# Designing a nanobody against LolB

The target is the outer-membrane lipoprotein LolB of Escherichia coli.

Target sequence: CSVTTPKGPGKSPDSPQWRQHQQDVRNLNQYQTRGAFAYISDQQKVYARFFWQQTGQDRYRLLLTNPLGSTELELNAQPGNVQLVDNKGQRYTADDAEEMIGKLTGMPIPLNSLRQWILGLPGDATDYKLDDQYRLSEITYSQNGKNWKVVYGGYDTKTQPAMPANMELTDGGQRIKLKMDNWIVK

Starting nanobody, numbered sequentially along the chain: QVQLVETGGGLVQPGGSLRLSCTASGFDFWFLLIRWVRQAPGKGLEWLSGIEEPVDSITYADSVKGRFTISRDNAKNTLYLQMNSLQPDDTAVYFCAAGLPLFDIMTRVPRGITYWGQGTQVTVSS

Structure prediction before any mutation:
Amino acid sequence: CSVTTPKGPGKSPDSPQWRQHQQDVRNLNQYQTRGAFAYISDQQKVYARFFWQQTGQDRYRLLLTNPLGSTELELNAQPGNVQLVDNKGQRYTADDAEEMIGKLTGMPIPLNSLRQWILGLPGDATDYKLDDQYRLSEITYSQNGKNWKVVYGGYDTKTQPAMPANMELTDGGQRIKLKMDNWIVK
Amino acid sequence: QVQLVETGGGLVQPGGSLRLSCTASGFDFWFLLIRWVRQAPGKGLEWLSGIEEPVDSITYADSVKGRFTISRDNAKNTLYLQMNSLQPDDTAVYFCAAGLPLFDIMTRVPRGITYWGQGTQVTVSS
């Protein structure tokens, strides 16, 4: 089985093994993953499949499709230039992907932090815990009136370094669930 | 193509216990919104218990609080209903039901598909 669930007491964030893991992840030049995404709140519940690809610093592509395979949105981001195409072919442009997604879809996804969190890196967060394999198990992060808790449910060990296989983000009455079916890393 | 299969029904005496299982296939169980429902003879559907998203709260109908316990095992793709202190009026076909919320992201119009198991009979009698 290439996906493992954390066991035992967590390790210290001060450990050299955690520093090495973070370095290994940061040394990746390109990566992509695909899987399933759910956004759940009192107002809407959205299930989609996703494809996430990063091919350069600050260059990434996000594709969301419904379970029947039709594209819901495609986002291409690069410094200062974010483009989104919706399911009717309408094009939108902006400077900030997180703000654009929130305004257009009503889902305030913390995309700027998620770019790090999806890789198993804490980003700007300083309040986090490790599992017994020196990888993130939990992040707590507060910014701009939002209090995110991120829980990692397992890691894909088919890659080196191991990459998150599933994670869940909650903020009050909303929840985001991600399952990464596989990773391709370079 | 979600399939739900209930097991664990049967004949039990008043005061007895049964544990029902619902195993899902054809979709990732982690994303399914799953609950237990029953239909007594000649009656409509009665919701019993579910794990409510987004915050993973567990809720029960008043008729079963304290006697029934819902739980799930994501590794086995299985939802459970532990039923204690069964009485004759608990006699029913018990179903698990799963929702897959589909939603037009841009227009925010809710859509959903509900999948049902075939049900398992529970009979409480002397």

All structures and outcomes below are computed predictions, plausible but untested by experiment.

## 1. Leu102 to Asn, Ile105 to Phe

Binder Leu102 rests on target Pro67, and binder Ile105 on target Val46, Glu72 and Thr105. What do Asn and Phe do in their places?

Result: Predicted binding is weaker, and the starting design stays. No reliable pose emerges, so contacts cannot show which replacement is responsible.

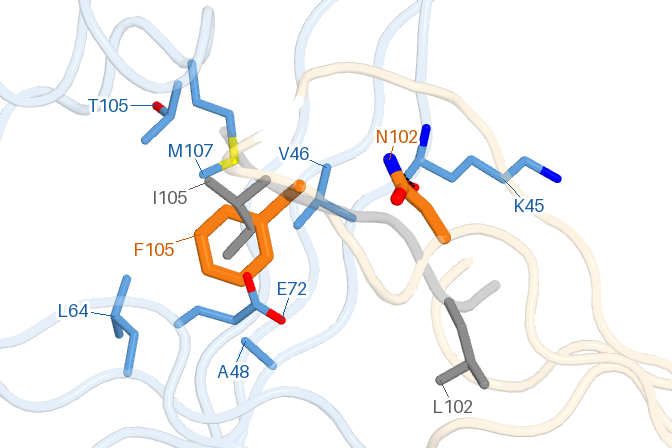
Leu102 to Asn and Ile105 to Phe (old side chains gray, new orange), with target Val46, Glu72 and Thr105 in blue. Here and below, any dashes link polar atoms that lie close in one sampled model; a bond that most other predictions lack is treated as absent in the text.

## 2. Pro54 to Val, Leu100 to Met

Binder Pro54 touches target Ile40 and has a backbone hydrogen bond to Arg175, while binder Leu100 lacks a steady partner. How do Val and Met fare?

Result: Predicted binding is about the same, so neither is kept. Val54 adds target Tyr47 and Lys177, and Met100 reaches target Pro67 and Leu68, but losses elsewhere may offset this.

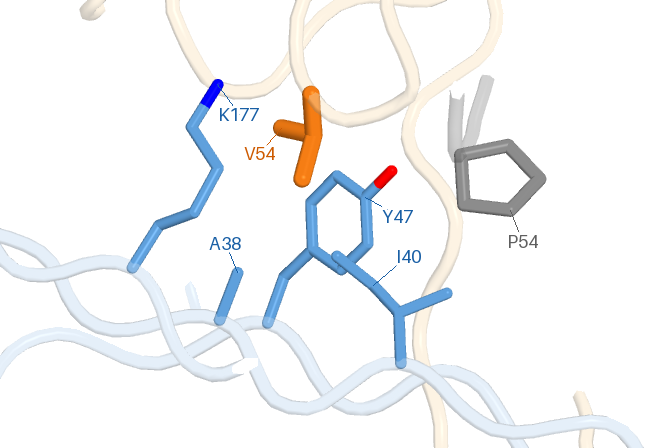
Pro54 to Val, with target Ile40, Tyr47 and Lys177.

## 3. Val55 to Ala

Binder Val55 only grazes target Arg175. What follows from trimming it to Ala?

Result: The candidate is level by the score and is set aside. Ala55 forms a backbone hydrogen bond to target Arg175, with no evident net benefit.

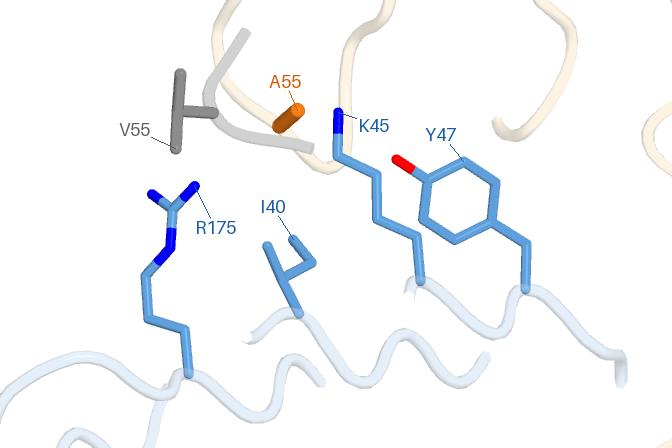
Val55 to Ala, with target Ile40, Tyr47 and Arg175.

## 4. Glu53 to Trp

Binder Glu53 forms a salt bridge with target Arg175. How does a large aromatic Trp compare?

Result: Predicted binding hardly changes, and Glu stays. Trp53 lies against target Ala38, Ile40, Tyr47 and Lys177, perhaps trading charge pairing for packing of similar worth.

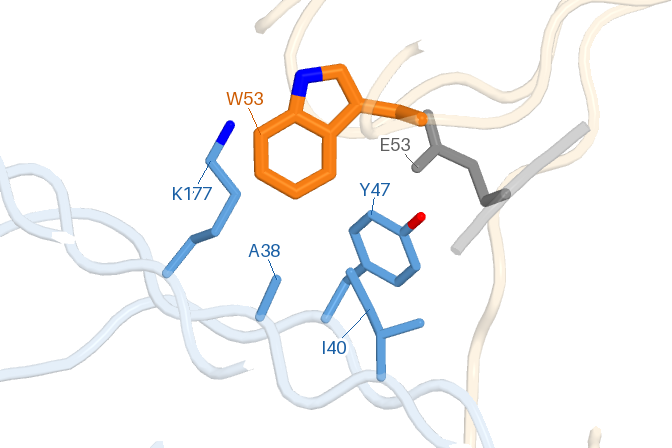
Glu53 to Trp, with target Ala38, Ile40, Tyr47 and Lys177.

## 5. Phe31 to Ile

Binder Phe31, in CDR1, covers target strand residues Ala36, Phe37, Ala38 and Tyr47. What happens with Ile?

Result: This candidate is inferior by the score and is dropped. Its pose is uncertain, but a flat ring may cover these strands better than a branched side chain.

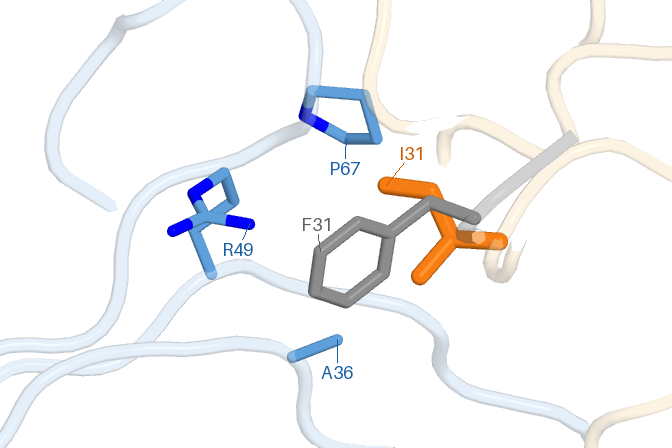
Phe31 to Ile, with target Ala36, Arg49 and Pro67.

## 6. Met106 to Phe

Binder Met106, in CDR3, touches target Asp86, Tyr92 and Leu104. What happens with Phe?

Result: Predicted binding is stronger, making this the best design so far. Phe106 contacts target Leu73, Leu84, Asp86, Asn87, Leu104 and Thr105, and binder Asp104 gains a hydrogen bond to target Asn87. The gain may reflect a better fit to this partly greasy, partly polar patch.

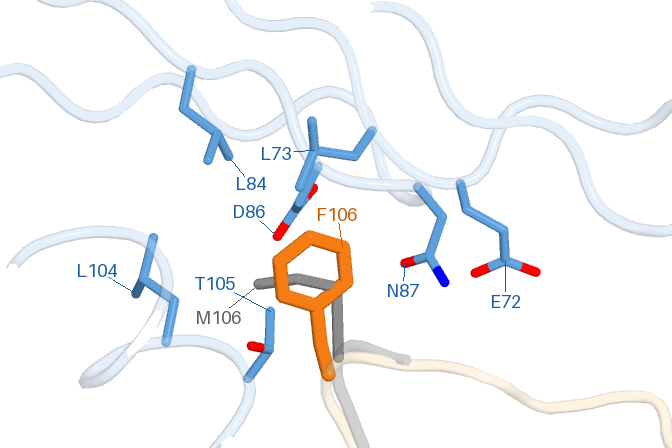
Met106 to Phe, with target Leu73, Leu84, Asn87 and Leu104.

## 7. Glu53 to Val

Binder Glu53 now only brushes target Lys177. Does an uncharged Val make a difference?

Result: Predicted binding is similar, and the replacement is not adopted. Val53 finds no lasting contact, suggesting that this side chain contributes little.

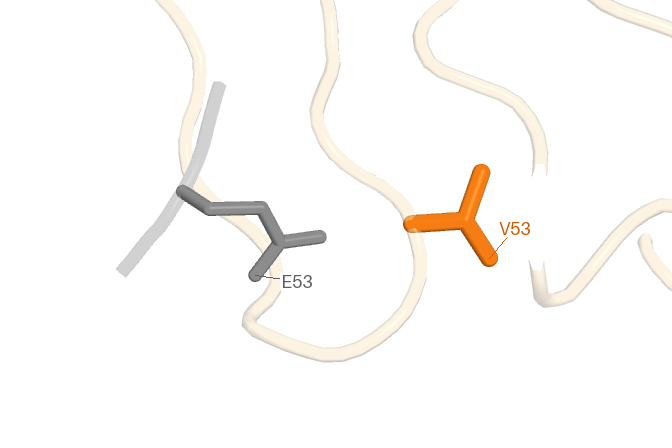
Glu53 to Val, with no target residue near enough to draw.

## 8. Phe31 to Asp, Pro101 to Thr

Binder Phe31 and Pro101 both lean on target Tyr47. How do the polar Asp and Thr fare?

Result: The pair weakens predicted binding and is discarded. No dependable pose is found. Burying a charge at position 31 could be costly, but the two effects cannot be separated.

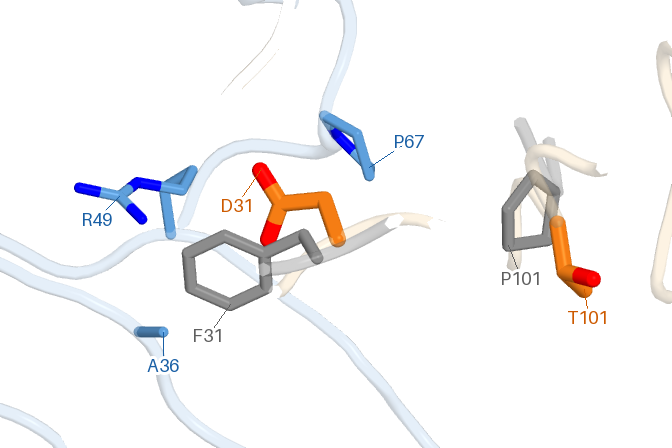
Phe31 to Asp and Pro101 to Thr, with target Ala36, Arg49 and Pro67.

## 9. Asp28 to Tyr, Glu53 to Tyr

Binder Asp28 has a salt bridge to target Arg49, and binder Glu53 skims target Lys177. What does Tyr at both positions do?

Result: Inferior by the score, the candidate is dropped. Its placement is unresolved. Since position 53 tolerates Trp and Val, losing Asp28 is the likelier, though unproven, cause.

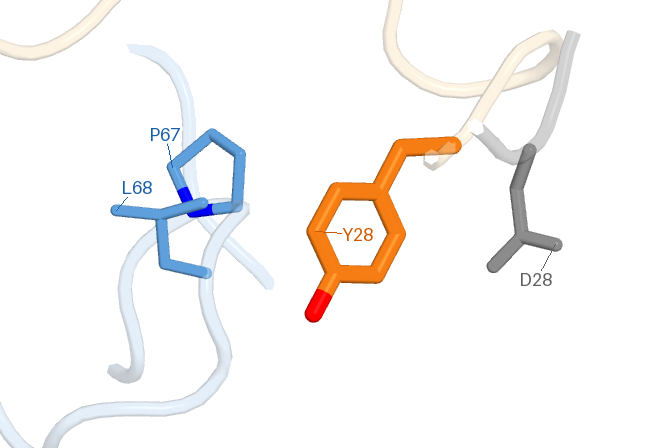
Asp28 to Tyr, with target Pro67 and Leu68.

## 10. Val55 to Gln, Arg108 to His

Binder Val55 grazes target Arg175, while binder Arg108 lies on target Thr105 and hydrogen-bonds to its backbone. How do Gln and His compare?

Result: Predicted binding holds steady, and neither is kept. Gln55 hydrogen-bonds to target Arg175 and Lys177, and His108 to target Gln44 and the Thr105 backbone. Binder Asp56 loses its salt bridge to target Lys177, possibly cancelling any gain.

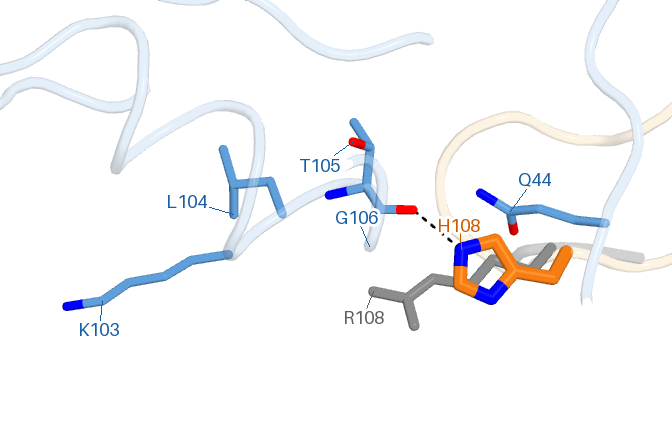
Arg108 to His, with target Gln44 and Thr105.

## 11. Phe106 to Ser

Binder Phe106 sits in the target patch around Leu73, Leu84, Asn87 and Leu104. What does a small, polar Ser do there?

Result: The two are comparable by the score, and Phe stays. Ser106 hydrogen-bonds to target Asn87 and touches Lys88, so polar contact can apparently substitute for ring packing.

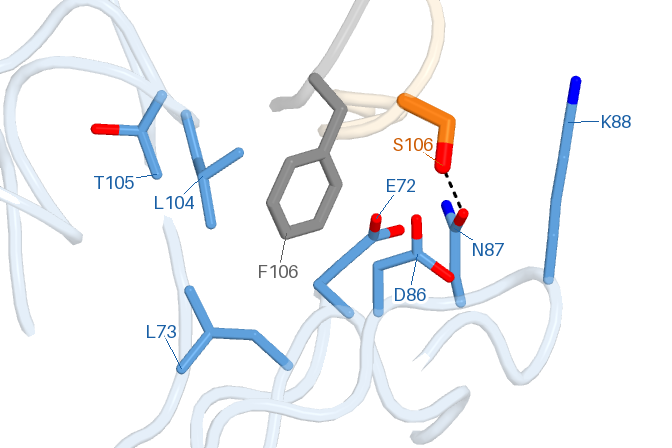
Phe106 to Ser, with target Leu73, Asn87 and Lys88.

## 12. Asp56 to Glu, Phe103 to Glu

Binder Asp56 pairs with target Arg175 and Lys177, near the like-charged Glu168. Binder Phe103 touches target Lys45 and Val46. What if both become Glu?

Result: Predicted binding is essentially unchanged, so the pair is left behind. Both new residues make only glancing contact, suggesting that the old interactions are dispensable.

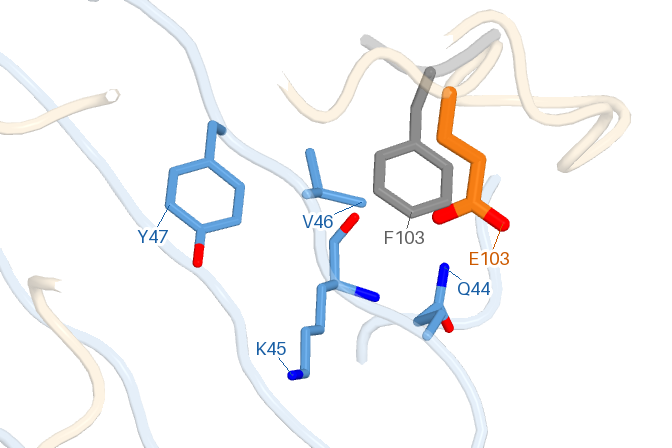
Phe103 to Glu, with target Gln44, Lys45 and Val46.

## 13. Asp104 to Ser, Arg108 to Leu

Binder Asp104 hydrogen-bonds to target Asn87 and pairs with Lys88, near the like-charged Glu72. Binder Arg108 bonds to the backbone of target Thr105. How do Ser and Leu fare?

Result: Predicted binding is far weaker, and both are rejected. There is no trustworthy pose, but losing polar links at two CDR3 positions is a plausible cause.

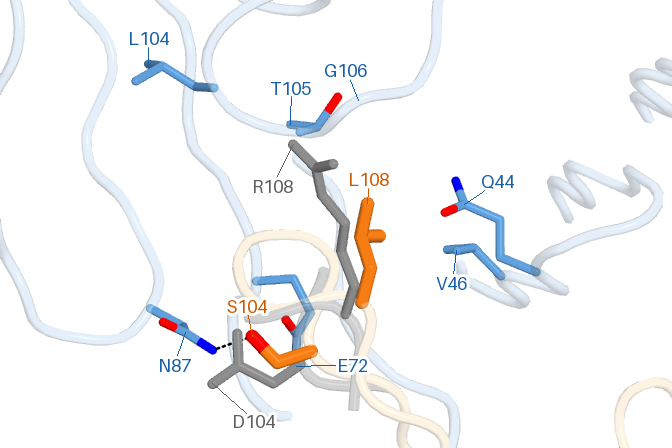
Asp104 to Ser and Arg108 to Leu, with target Glu72, Asn87 and Thr105.

## 14. Val55 to Glu, Ile105 to Tyr

Binder Val55 brushes target Arg175, and binder Ile105 nestles among target Val46, Leu73 and Thr105. What do Glu and Tyr bring?

Result: The candidate is far inferior by the score and is dropped, with no settled pose. As in candidate 1, a ring at 105 may be too bulky, although neither candidate tests that alone.

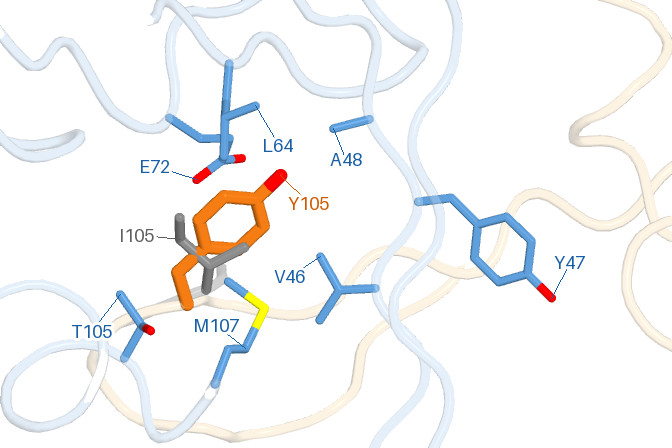
Ile105 to Tyr, with target Val46, Leu64, Glu72 and Thr105.

## 15. Trp30 to Gln, Asp56 to Tyr

Binder Trp30 lies along target Lys177 and Lys179, and binder Asp56 pairs with target Arg175 and Lys177. What happens with Gln and Tyr?

Result: Predicted binding is probably weaker, and neither is kept. The binder shifts: Gln30 just reaches target Arg49, Tyr56 has no steady partner, and binder Phe31 leaves target Tyr47. One or both old residues may help orient the nanobody.

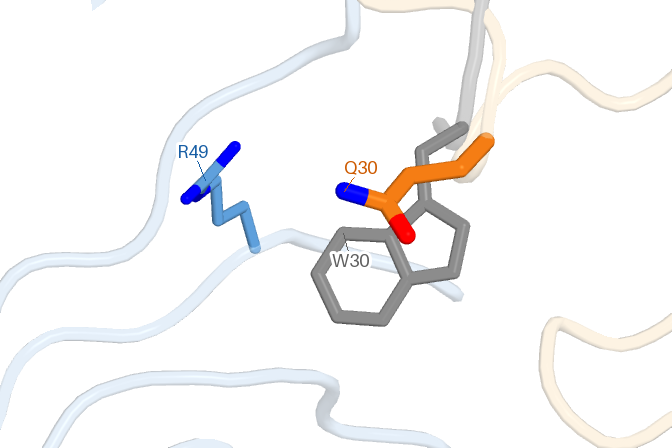
Trp30 to Gln, with target Arg49.

## 16. Val55 to Ala, Pro101 to Asn

Binder Val55 skims target Arg175, and binder Pro101 rests on target Tyr47. How do Ala and Asn do together?

Result: Superior by the score, this becomes the best design so far. Ala55 makes a backbone hydrogen bond to target Arg175, and Asn101 bonds to the backbone of target Lys45. Ala55 alone is neutral in an earlier design, hinting that Asn101 or the combination matters.

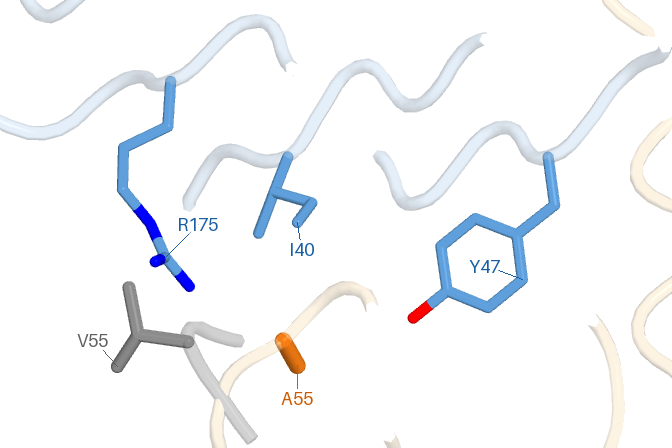
Val55 to Ala, with target Ile40, Tyr47 and Arg175.

## 17. Phe103 to Thr

Binder Phe103 now lies against target Gln44 and Val46. What does the smaller Thr do?

Result: Predicted binding is stronger, and Thr103 is carried forward. It only grazes target Lys45 and Glu72, so its own contacts do not explain the gain. The effect may be indirect, as binder Asp28 and Trp30 both gain contact with target Lys179.

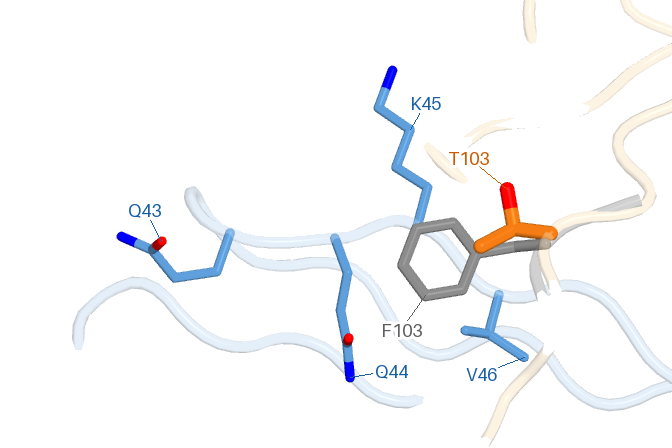
Phe103 to Thr, with target Gln44, Lys45 and Val46.

## 18. Pro54 to Ile

Binder Pro54 touches target Tyr47. How does the larger Ile compare?

Result: The candidate roughly ties by the score, so Pro stays. Ile54 adds packing with target Ala38 and Ile40 and a backbone hydrogen bond to Lys177, yet these contacts bring no clear advantage.

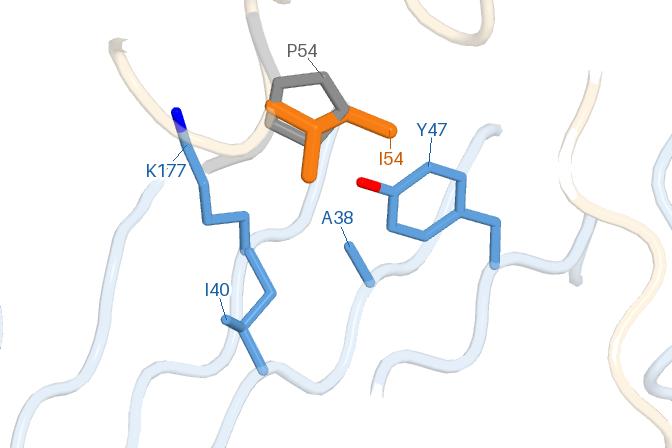
Pro54 to Ile, with target Ala38, Ile40, Tyr47 and Lys177.

## 19. Glu53 to Ile, Pro54 to Ala

Binder Glu53 has a backbone hydrogen bond to target Lys177, and binder Pro54 touches target Tyr47. What follows with Ile and Ala?

Result: Predicted binding is stronger, and both are kept. Ile53 has no steady contact, while Ala54 touches target Tyr47 and takes over the bond to Lys177. Binder Trp30 and Glu52 gain packing, so the loops may settle better, but neither replacement can be credited alone.

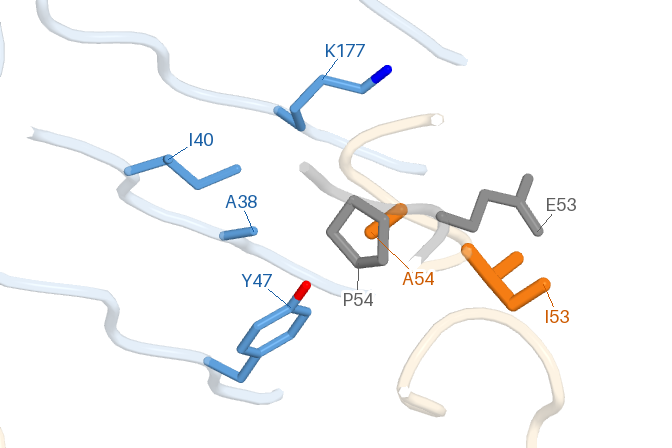
Glu53 to Ile and Pro54 to Ala, with target Tyr47 and Lys177.

## The final design

Candidate 19 is the overall best, with far stronger predicted binding than the start and a confidently modelled interface. It carries Glu53 to Ile, Pro54 to Ala, Val55 to Ala, Pro101 to Asn, Phe103 to Thr and Met106 to Phe.

Final sequence: QVQLVETGGGLVQPGGSLRLSCTASGFDFWFLLIRWVRQAPGKGLEWLSGIEIAADSITYADSVKGRFTISRDNAKNTLYLQMNSLQPDDTAVYFCAAGLNLTDIFTRVPRGITYWGQGTQVTVSS

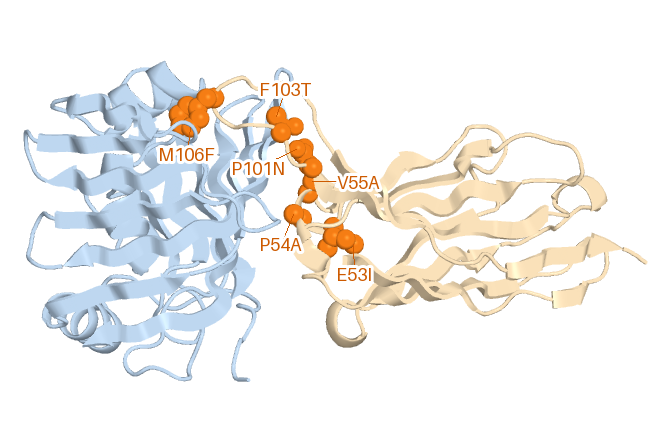
The final complex, with the target pale blue, the binder pale orange and the replaced side chains as orange spheres.

## What LolB wants from a binder

In CDR1, the predictions favor aromatic Trp30 and Phe31 over the target strands around Ala36 and Tyr47, with acidic binder Asp28 near target Lys179. Phe31 has the most direct support, since even hydrophobic Ile is inferior.

In CDR2, they favor Ala at 54 and 55, making backbone hydrogen bonds to target Lys177 and Arg175, in combination with binder Ile53. Extra packing from 53 or 54 alone brings no predicted gain.

In CDR3, they favor a hydrogen-bonding Asn101, a small Thr103 and an aliphatic Ile105 against target Val46 and Leu73. At binder position 106, Phe is preferred to Met and Ser does about as well, with both Phe and Ser reaching target Asn87.

Paired replacements argue, less certainly, against a ring at binder position 105, losing Asp28, or removing Asp104 with Arg108 or Trp30 with Asp56.